Target, a thioredoxin-like fold domain-containing protein from Paenibacillaceae (possibly one domain of it): MLIEVVSAGPGCSICQKALKLVKQVAVEFPQIEIRELHVVEQFERLQELNIFSAGAILINGKAEFGSLPSLPKLRDRVFELLN

Starting binder, a nanobody (VHH): QVQLVESGGGLVQPGGSLRLSCVASGFSSSKYRFSVVGWFRQAPGKEREGLSRILISSRTRTSYSDSVKGRFTISRDNAKNTVYLQMNSLKPEDTAVYYCARVTVGYGPEDQKEYWGQGTQVTVSS

Here is the predicted structure of the unmutated complex.
């Protein structure tokens, strides 16, 4: 399972909060790979996915959260997608 | 005070053209590493759709959704702090409220902000 966090680069506080949540869930599921998607480097892809805001969370290439979820909500969605 | 204001909407026949403007006030380029400006639309009963975006930095990049690629062109005028959407070959399916949005990215951890305009109506009808 690939989880990607949309990043505006170093010093993006919402991006760091999203990464922290994803890392907490990844402790429970060793098959999770985490990547950052930089808003400039992935400019065309983010347009195609209709993603405008940094801190968005993608799972297996699909936008799952456009804003920061609660830890239980993220965990439940990850569990659902793994089963 | 930071504000985005859209203009240039209206009624046009199928096959016609309109040029939308997004004027930004209260922005200082020296406070930001870069910005992204996007055009969006929303028709009644539909989700908001991203149409195009432009990178505002020392380098310019543009991108388009498949629904408007080849018909719409995003551009900017730095001297006027204005971003445009040139809409050609308009179809009834393009009828919606059109919004611009801007994400500014600064130099510190709390310096990312997102701004939205109030929208401008575009109606394509015979």
């Amino acid at each position: 399972m690939l989880i990607e966090v949309v990043s505006a680069g170093p010093g993006c506080s919402i991006c760091q909060k999203a990464l922290k949540l994803v890392k907490q869930v990844a402790v429970e599921f060793p098959q999770i790979e985490i990547r950052e998607l930089h808003v400039v480097e992935q400019f065309e892809r983010l347009q195609e996915l209709n993603i405008f805001s940094a801190g968005a969370i993608l799972i297996n290439g699909k936008a799952e959260f456009g804003s920061l979820p609660s830890l239980p909500k993220l965990r439940d969605r990850v569990f659902e997608l793994l089963n | 005070q930071v504000q985005l204001v859209e203009s240039g909407g209206g009624l046009v026949q199928p096959g016609g053209s309109l040029r939308l403007s997004c004027v930004a006030s209260g922005f200082s380029s020296s406070k930001y590493r870069f910005s992204v400006v996007g055009w969006f639309r929303q028709a009644p009963g539909k989700e908001r759709e991203g149409l195009s975006r432009i990178l505002i930095s020392s380098r310019t990049r543009t991108s388009y959704s498949d629904s408007v690629k080849g018909r719409f062109t995003i551009s900017r005028d730095n001297a006027k702090n204005t971003v445009y959407l040139q809409m050609n070959s308009l179809k009834p399916e393009d009828t919606a409220v059109y919004y611009c949005a801007r994400v500014t990215v600064g130099y510190g951890p709390e310096d990312q902000k997102e701004y939205w305009g109030q929208g401008t109506q575009v109606t394509v009808s015979s």

Residues are numbered sequentially along each chain, not by an antibody scheme. All structures and binding effects are computed predictions, with no experimental measurement behind them.

The site spans target Val39 and Val40, a helix bearing Phe43, Glu44, Leu46 and Gln47, and the loop from Asn50 to Ala54, with the segment from Ala8 to Ser13 alongside. The binder's CDR1 lies against the two valines, Phe43 and Phe52, its CDR2 and framework meet the helix and following loop, and its CDR3 reaches Ala8, Phe52 and Ser53. All mutations are in the binder. Each variant is made from, and compared with, the best design so far, called the parent.

## Variant 1: positions 38 and 61

Gly38→Val with Arg61→Thr makes the modelled interaction much weaker. In the parent, Gly38 grazes target Phe52, while Arg61 rests on target Phe43, hydrogen-bonds to the Val40 backbone and forms a salt bridge with Glu44. The variant has no reliable pose, so crowding by valine and the short reach of threonine are only possible causes.

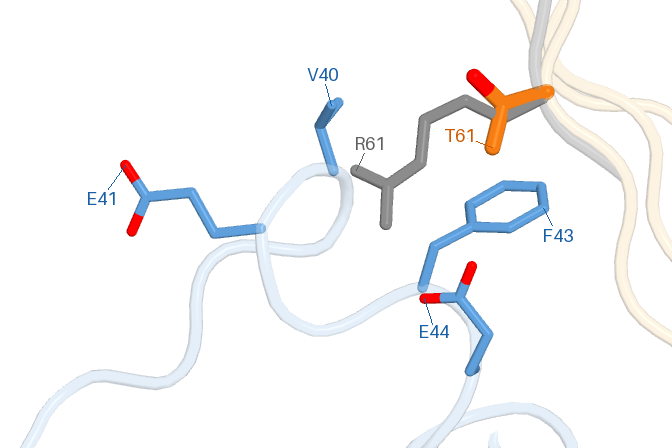
Arg61→Thr, laid onto the parent's pose near target Val40, Phe43 and Glu44, with the old side chain gray, the new one orange and target residues blue. These views use one predicted model apiece and draw its polar contacts as dashes; a bond that most other predictions lack is treated as absent in the text.

## Variant 2: positions 36, 110 and 112

Val36→Leu, Glu110→Asn and Gln112→Trp leave predicted affinity about the same. Like valine, Leu36 contacts target Phe43 and Phe52. Two marginal CDR3 positions become engaged: Asn110 hydrogen-bonds to target Ser13, and Trp112 covers target Ala8, Val39, Ser53 and Ala54. Binder Arg61 loses its salt bridge, which may offset these gains. The parent is retained.

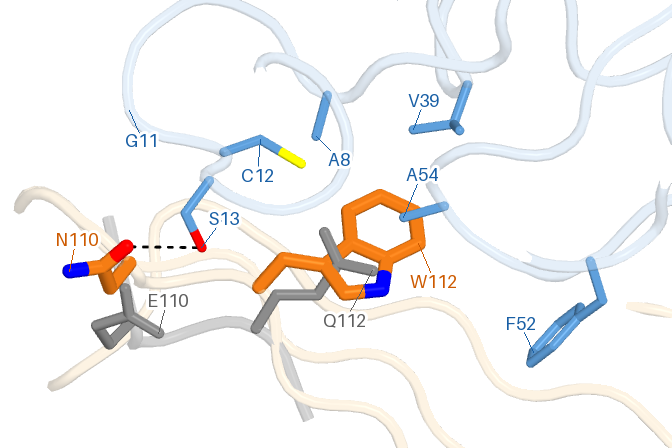
Gln112→Trp and Glu110→Asn beside target Ala8, Ser13, Val39 and Ala54.

## Variant 3: positions 53 and 102

The pair Arg53→Trp and Arg102→Met underperforms severely in silico. The parent's Arg53 lies against target Phe43, Leu46, Gln47 and Phe52, and hydrogen-bonds to Gln47 and the backbones of Leu46 and Ile51. Binder Arg102 only brushes target Phe52. Tryptophan is unlikely to reproduce the Arg53 network, making it the likelier cause, although no dependable pose is available to confirm this.

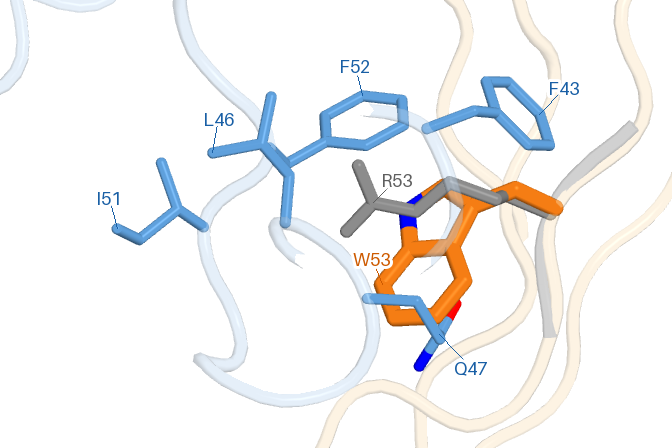
Arg53→Trp, placed on the parent's pose among target Phe43, Leu46, Gln47, Ile51 and Phe52.

## Variant 4: positions 38, 53 and 109

Predicted affinity is far lower with Gly38→Trp, Arg53→Trp and Pro109→Gln. The parent's Pro109 is peripheral, near target Gly11 and Ser13, whereas Gly38 and Arg53 both border target Phe52. Two indole rings there could crowd the interface while removing the arginine's hydrogen bonds, but the variant's placement is uncertain.

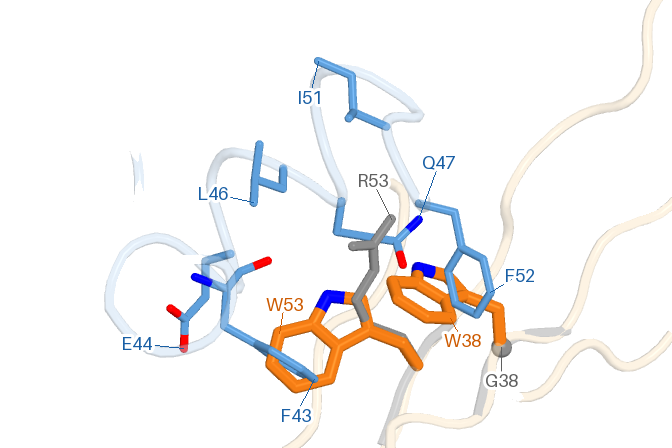
Arg53→Trp and Gly38→Trp, overlaid on the parent's pose near target Phe43, Gln47 and Phe52.

## Variant 5: positions 34 and 58

Phe34→Tyr with Ser58→Pro performs much like the parent in silico. Tyr34 preserves the ring's contact with target Val39 and Val40 and adds a hydrogen bond to the Ala8 backbone. Neither residue at binder position 58 contacts the target steadily. The new bond may simply repay the cost of taking a hydroxyl out of water. Neither mutation is kept.

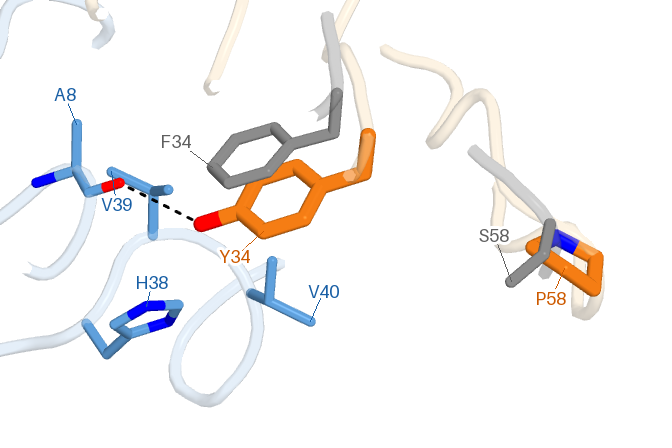
Phe34→Tyr and Ser58→Pro, with target Ala8, His38, Val39 and Val40.

## Variant 6: positions 33, 38 and 53

Together, Arg33→Leu, Gly38→Trp and Arg53→Trp are expected to hurt binding greatly. The parent's Arg33 makes only glancing contact with target Ala8 and Pro10. As in variant 4, no trustworthy pose emerges, which points to the shared tryptophans without separating their effects.

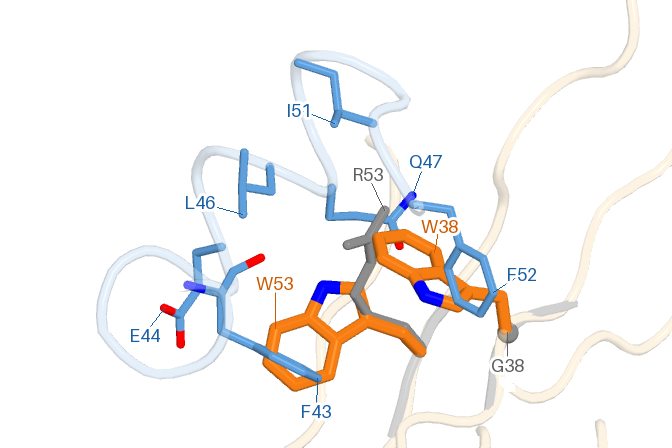
Arg53→Trp and Gly38→Trp, superposed on the parent's pose beside target Phe43, Leu46, Gln47 and Phe52.

## Variant 7: positions 108 and 109

The modelled interaction is essentially unchanged by Gly108→Asp and Pro109→Asp. Both original residues skim target Gly11, and the proline also skims Ser13. Afterwards, Asp108 has no persistent contact and Asp109 remains at the edge of target Gly11. This part of CDR3 probably tolerates charge because it is so loosely engaged. The parent stays.

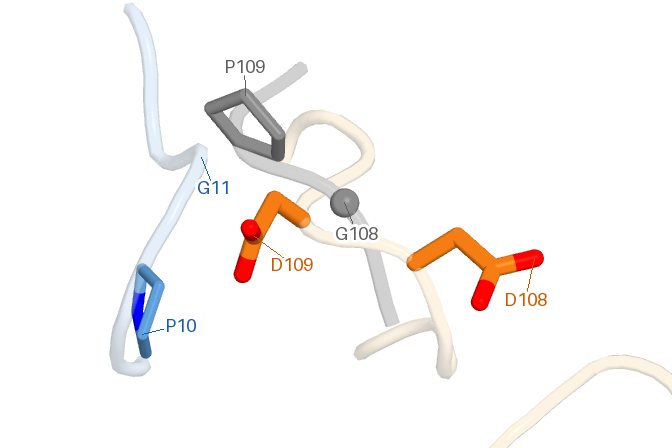
Pro109→Asp and Gly108→Asp near target Pro10 and Gly11, with the parent laid onto the variant's pose.

## Variant 8: positions 36 and 61

With Val36→Ile and Arg61→Lys, predicted affinity is higher, and this variant becomes the parent. Ile36 keeps target Phe43 and Phe52 and, one carbon larger, also reaches Val39. Lys61 retains the contact with target Phe43 and the bond to the Val40 backbone, but not the salt bridge. Target Glu44 instead gains a hydrogen bond from binder Ser63. Fuller hydrophobic packing is a plausible explanation, though neither mutation is tested alone.

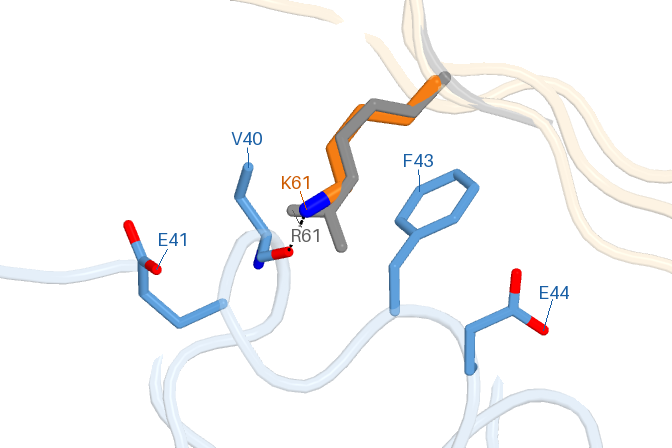
Arg61→Lys beside target Val40, Glu41, Phe43 and Glu44.

## Variant 9: positions 103, 108 and 114

Val103→Glu, Gly108→Asp and Glu114→Pro weaken the modelled interaction sharply. In the parent, Val103 sits against target Phe52 and Glu114 hydrogen-bonds to target Ser53. The variant cannot be placed with confidence. Since Asp108 is tolerated in variant 7, suspicion falls on the charge beside the aromatic ring and on the proline, which removes a hydrogen-bonding side chain and constrains the backbone.

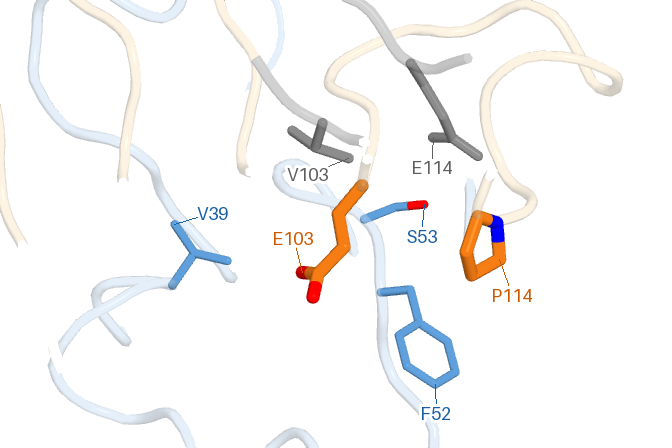
Val103→Glu and Glu114→Pro, with target Val39, Phe52 and Ser53.

## Variant 10: positions 36, 55 and 61

The combination of Ile36→Leu, Leu55→Phe and Lys61→Phe underperforms by a wide margin in silico. The original residues all contact target Phe43, with Leu55 and Lys61 also meeting target Val40. Leu36 is tolerated in variant 2, so the two new rings may be overfilling this area, but there is no reliable structure to check.

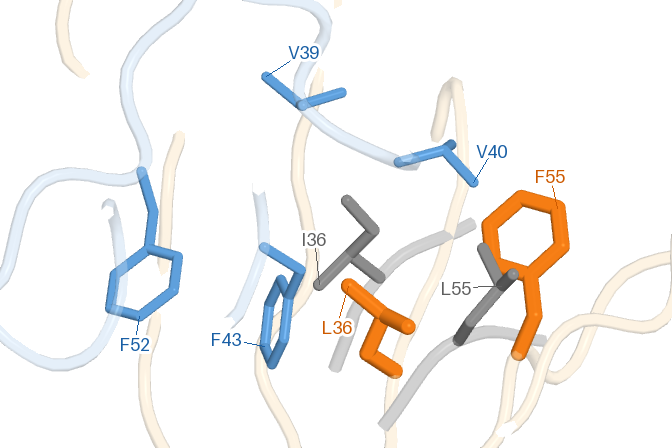
Leu55→Phe and Ile36→Leu near target Val39, Val40, Phe43 and Phe52.

## Variant 11: positions 38 and 53

Gly38→Trp with Arg53→Asn gives a much lower predicted affinity. No convincing pose results. Asparagine is polar but probably too short to replace the arginine's bonds to the backbones of target Leu46 and Ile51. Tryptophan in place of glycine next to target Phe52 could also account for the loss.

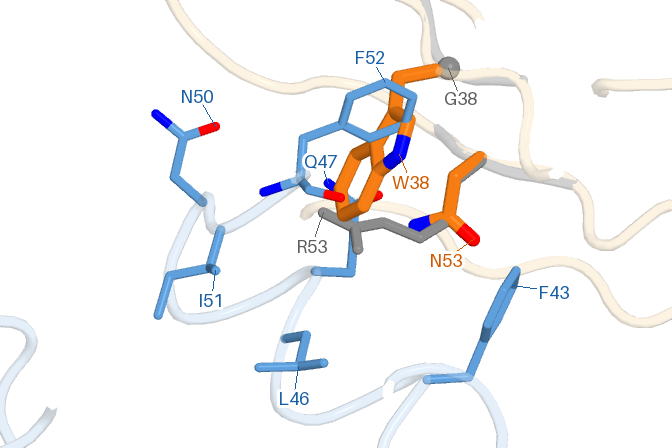
Arg53→Asn and Gly38→Trp, laid onto the parent's pose near target Leu46, Gln47, Ile51 and Phe52.

## Variant 12: positions 38 and 101

The modelled interaction gets far weaker with Gly38→Ser and Ala101→Leu. Target Phe52 rests against the parent's Ala101 and lightly touches its Gly38. The variant's binding mode is unresolved even though binder Arg53 is intact, suggesting that one or both small residues leave room that the target's ring needs.

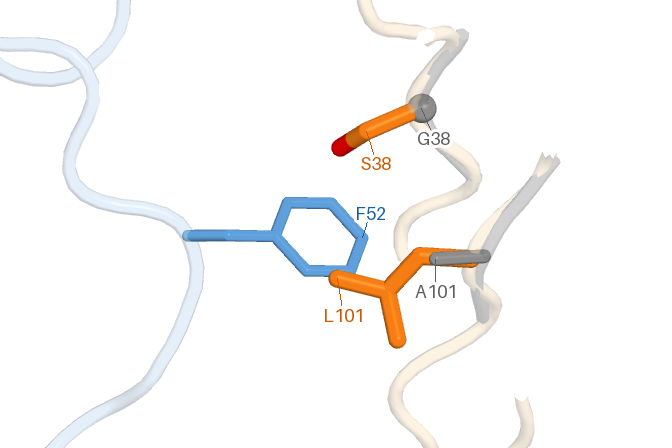
Ala101→Leu and Gly38→Ser, placed on the parent's pose beside target Phe52.

## Variant 13: positions 110 and 112

Glu110→Asp and Gln112→Asn are jointly expected to help binding, and both are carried forward. Each shortens a side chain by one methylene. Asp110 keeps the current parent's backbone-to-backbone bond with target Gly11 and adds a hydrogen bond to Ser13. Binder residue 112 shifts its contact from target Ala54 to Cys12. The shorter side chains may fit this segment more closely.

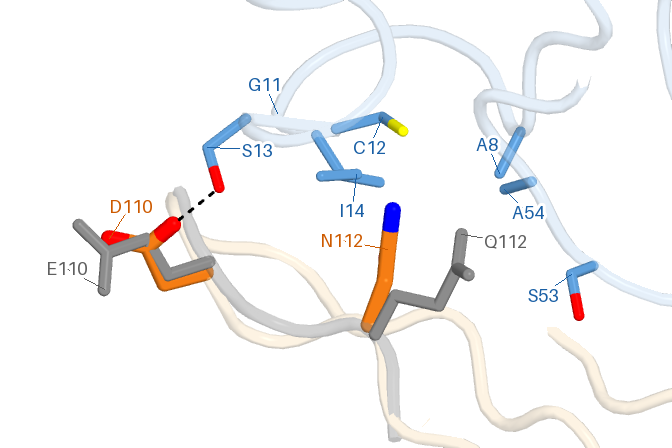
Gln112→Asn and Glu110→Asp, with target Gly11, Cys12, Ser13 and Ala54.

## Variant 14: positions 34 and 55

Predicted affinity falls steeply with Phe34→Leu and Leu55→Ile. Leu34 still meets target Val40 but loses Val39, while Ile55 keeps target Phe43 but loses Val40. The bond from binder Asp110 to target Ser13 also disappears. Both replacements are hydrophobic, so covering the target's valines appears to depend on size and shape as well.

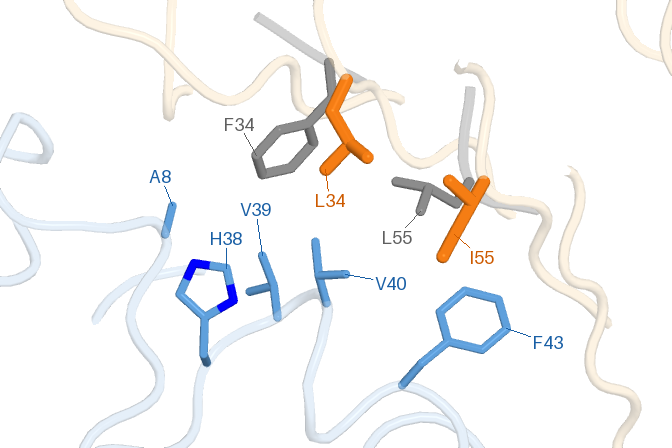
Phe34→Leu and Leu55→Ile against target Val39, Val40 and Phe43.

## Variant 15: positions 34 and 55

In silico, Phe34→Asn with Leu55→Asp greatly underperforms the parent. Asn34 has no steady contact, and Asp55 leaves target Val40 and Phe43 to lie against and hydrogen-bond with His38. The pose shifts: binder Ile36 and Arg53 pick up target Val40, and the arginine bonds to the target's Val39 backbone. Meanwhile, Ile36 loses target Phe43, and binder Arg48 and Gly50 lose their backbone bonds to target Asn50. Polar side chains seem a poor match for this nonpolar patch.

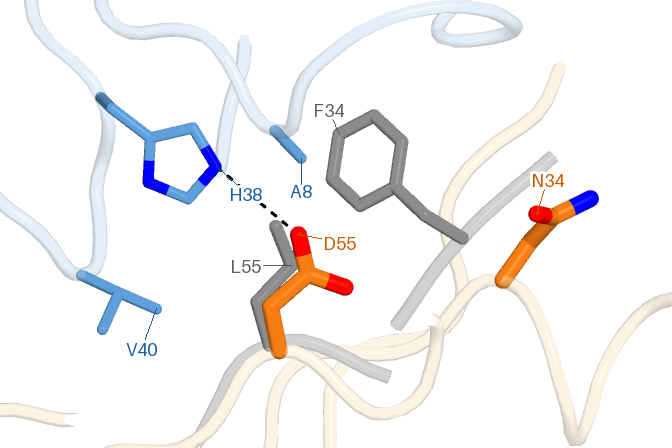
Leu55→Asp and Phe34→Asn near target Ala8, His38 and Val40, with the parent laid onto the variant's pose.

## Variant 16: positions 36 and 112

Ile36→Val and Asn112→Gln, which restore two starting residues, make the modelled interaction weaker. Val36 no longer reaches target Val39, and Gln112 trades target Cys12 for faint contact with Ile14 and Ala54. This suggests that Ile36, Asn112 or both contribute to the earlier gains.

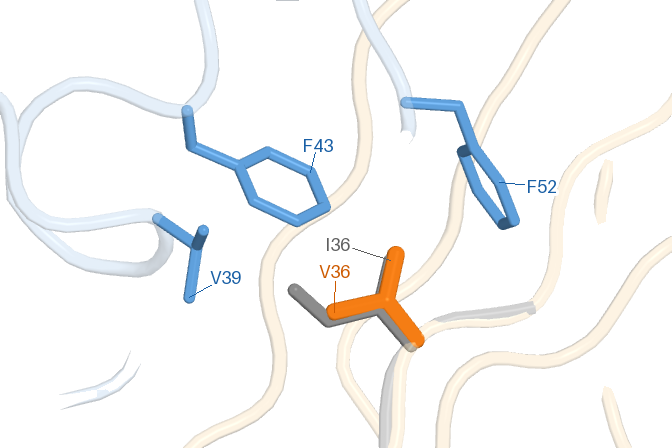
Ile36→Val beside target Val39, Phe43 and Phe52.

## Variant 17: positions 103, 110 and 112

Val103→Leu, Asp110→Tyr and Asn112→Val give a far higher predicted affinity, making this variant the parent. Leu103 stays on target Phe52, which binder Glu114 now also contacts. Val112 keeps target Cys12 and adds Ala8. Tyr110 gives up the bonds to target Gly11 and Ser13 and finds no stable partner. Better nonpolar packing plausibly outweighs those lost bonds, although each mutation's share is unknown.

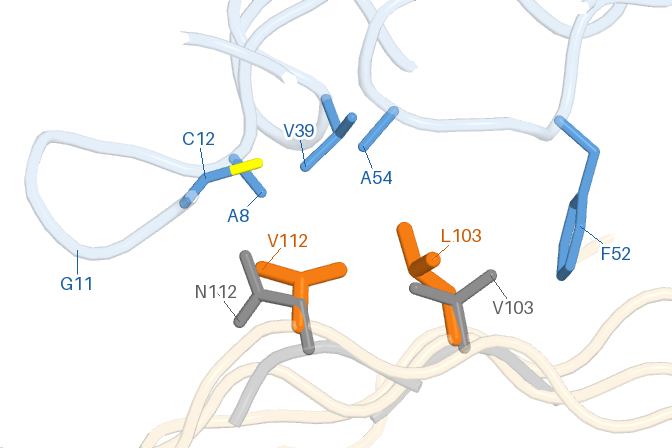
Asn112→Val and Val103→Leu, with target Ala8, Cys12 and Phe52.

## Variant 18: positions 103 and 114

Leu103→Tyr with Glu114→Asn is expected to hurt binding. Tyr103 still contacts target Phe52. Asn114 retains the hydrogen bond to target Ser53 but loses the glutamate's packing against Phe52 and Ser53. Elsewhere, binder Lys61 loses its bond to the target's Val40 backbone, while binder Tyr110 gains contact with target Gly11 and backbone-mediated bonds to Ser13. These additions apparently do not cover the losses.

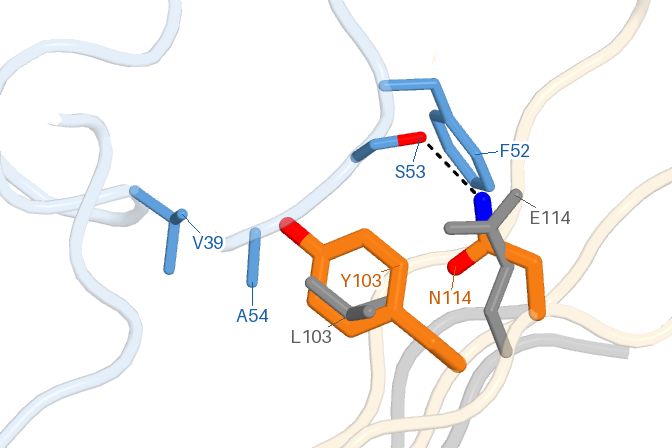
Glu114→Asn and Leu103→Tyr near target Val39, Phe52, Ser53 and Ala54.

## Best design and target preferences

The best design overall is variant 17: QVQLVESGGGLVQPGGSLRLSCVASGFSSSKYRFSIVGWFRQAPGKEREGLSRILISSRTKTSYSDSVKGRFTISRDNAKNTVYLQMNSLKPEDTAVYYCARLTVGYGPYDVKEYWGQGTQVTVSS

It differs from the start by Val36→Ile, Arg61→Lys, Val103→Leu, Glu110→Tyr and Gln112→Val, and its predicted affinity is far higher. Its interface is modelled with confidence and also includes hydrogen bonds from binder Asp111 to target Ser13.

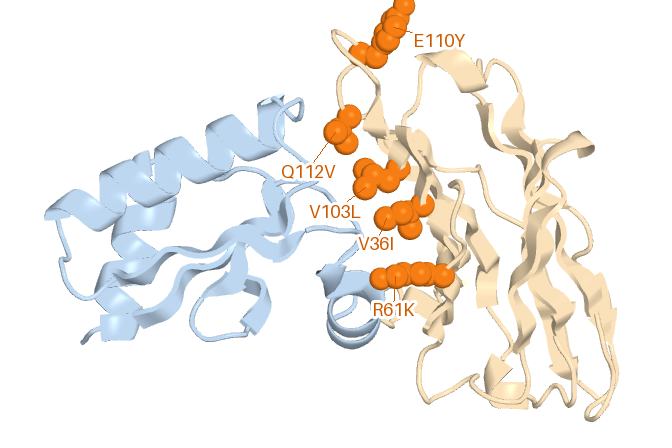
The whole final complex, with the target pale blue, the binder pale orange and side chains that differ from the start as orange spheres.

The predictions favor closely fitted hydrophobic coverage of target Val39, Val40, Phe43 and Phe52. On the binder, that means an aromatic ring at 34, isoleucine at 36, and leucine at 55 and 103, with Gly38 and Ala101 kept small beside target Phe52. The favored polar anchors are binder Arg53 for target Leu46, Gln47 and Ile51, a long basic residue at 61 for the target's Val40 backbone, and Glu114 for target Ser53. Valine at binder position 112 suits target Ala8 and Cys12, while positions 108 to 110 accept varied chemistry.

Because mutations are made in groups, these preferences are inferences. The predictions argue against replacing binder Arg53, enlarging residues 38 or 101, adding rings at 55 and 61, or putting small polar or acidic side chains at 34, 55 or 103. Extra hydrogen bonds at the rim do not reliably raise predicted affinity, so the fit of the hydrophobic center comes first.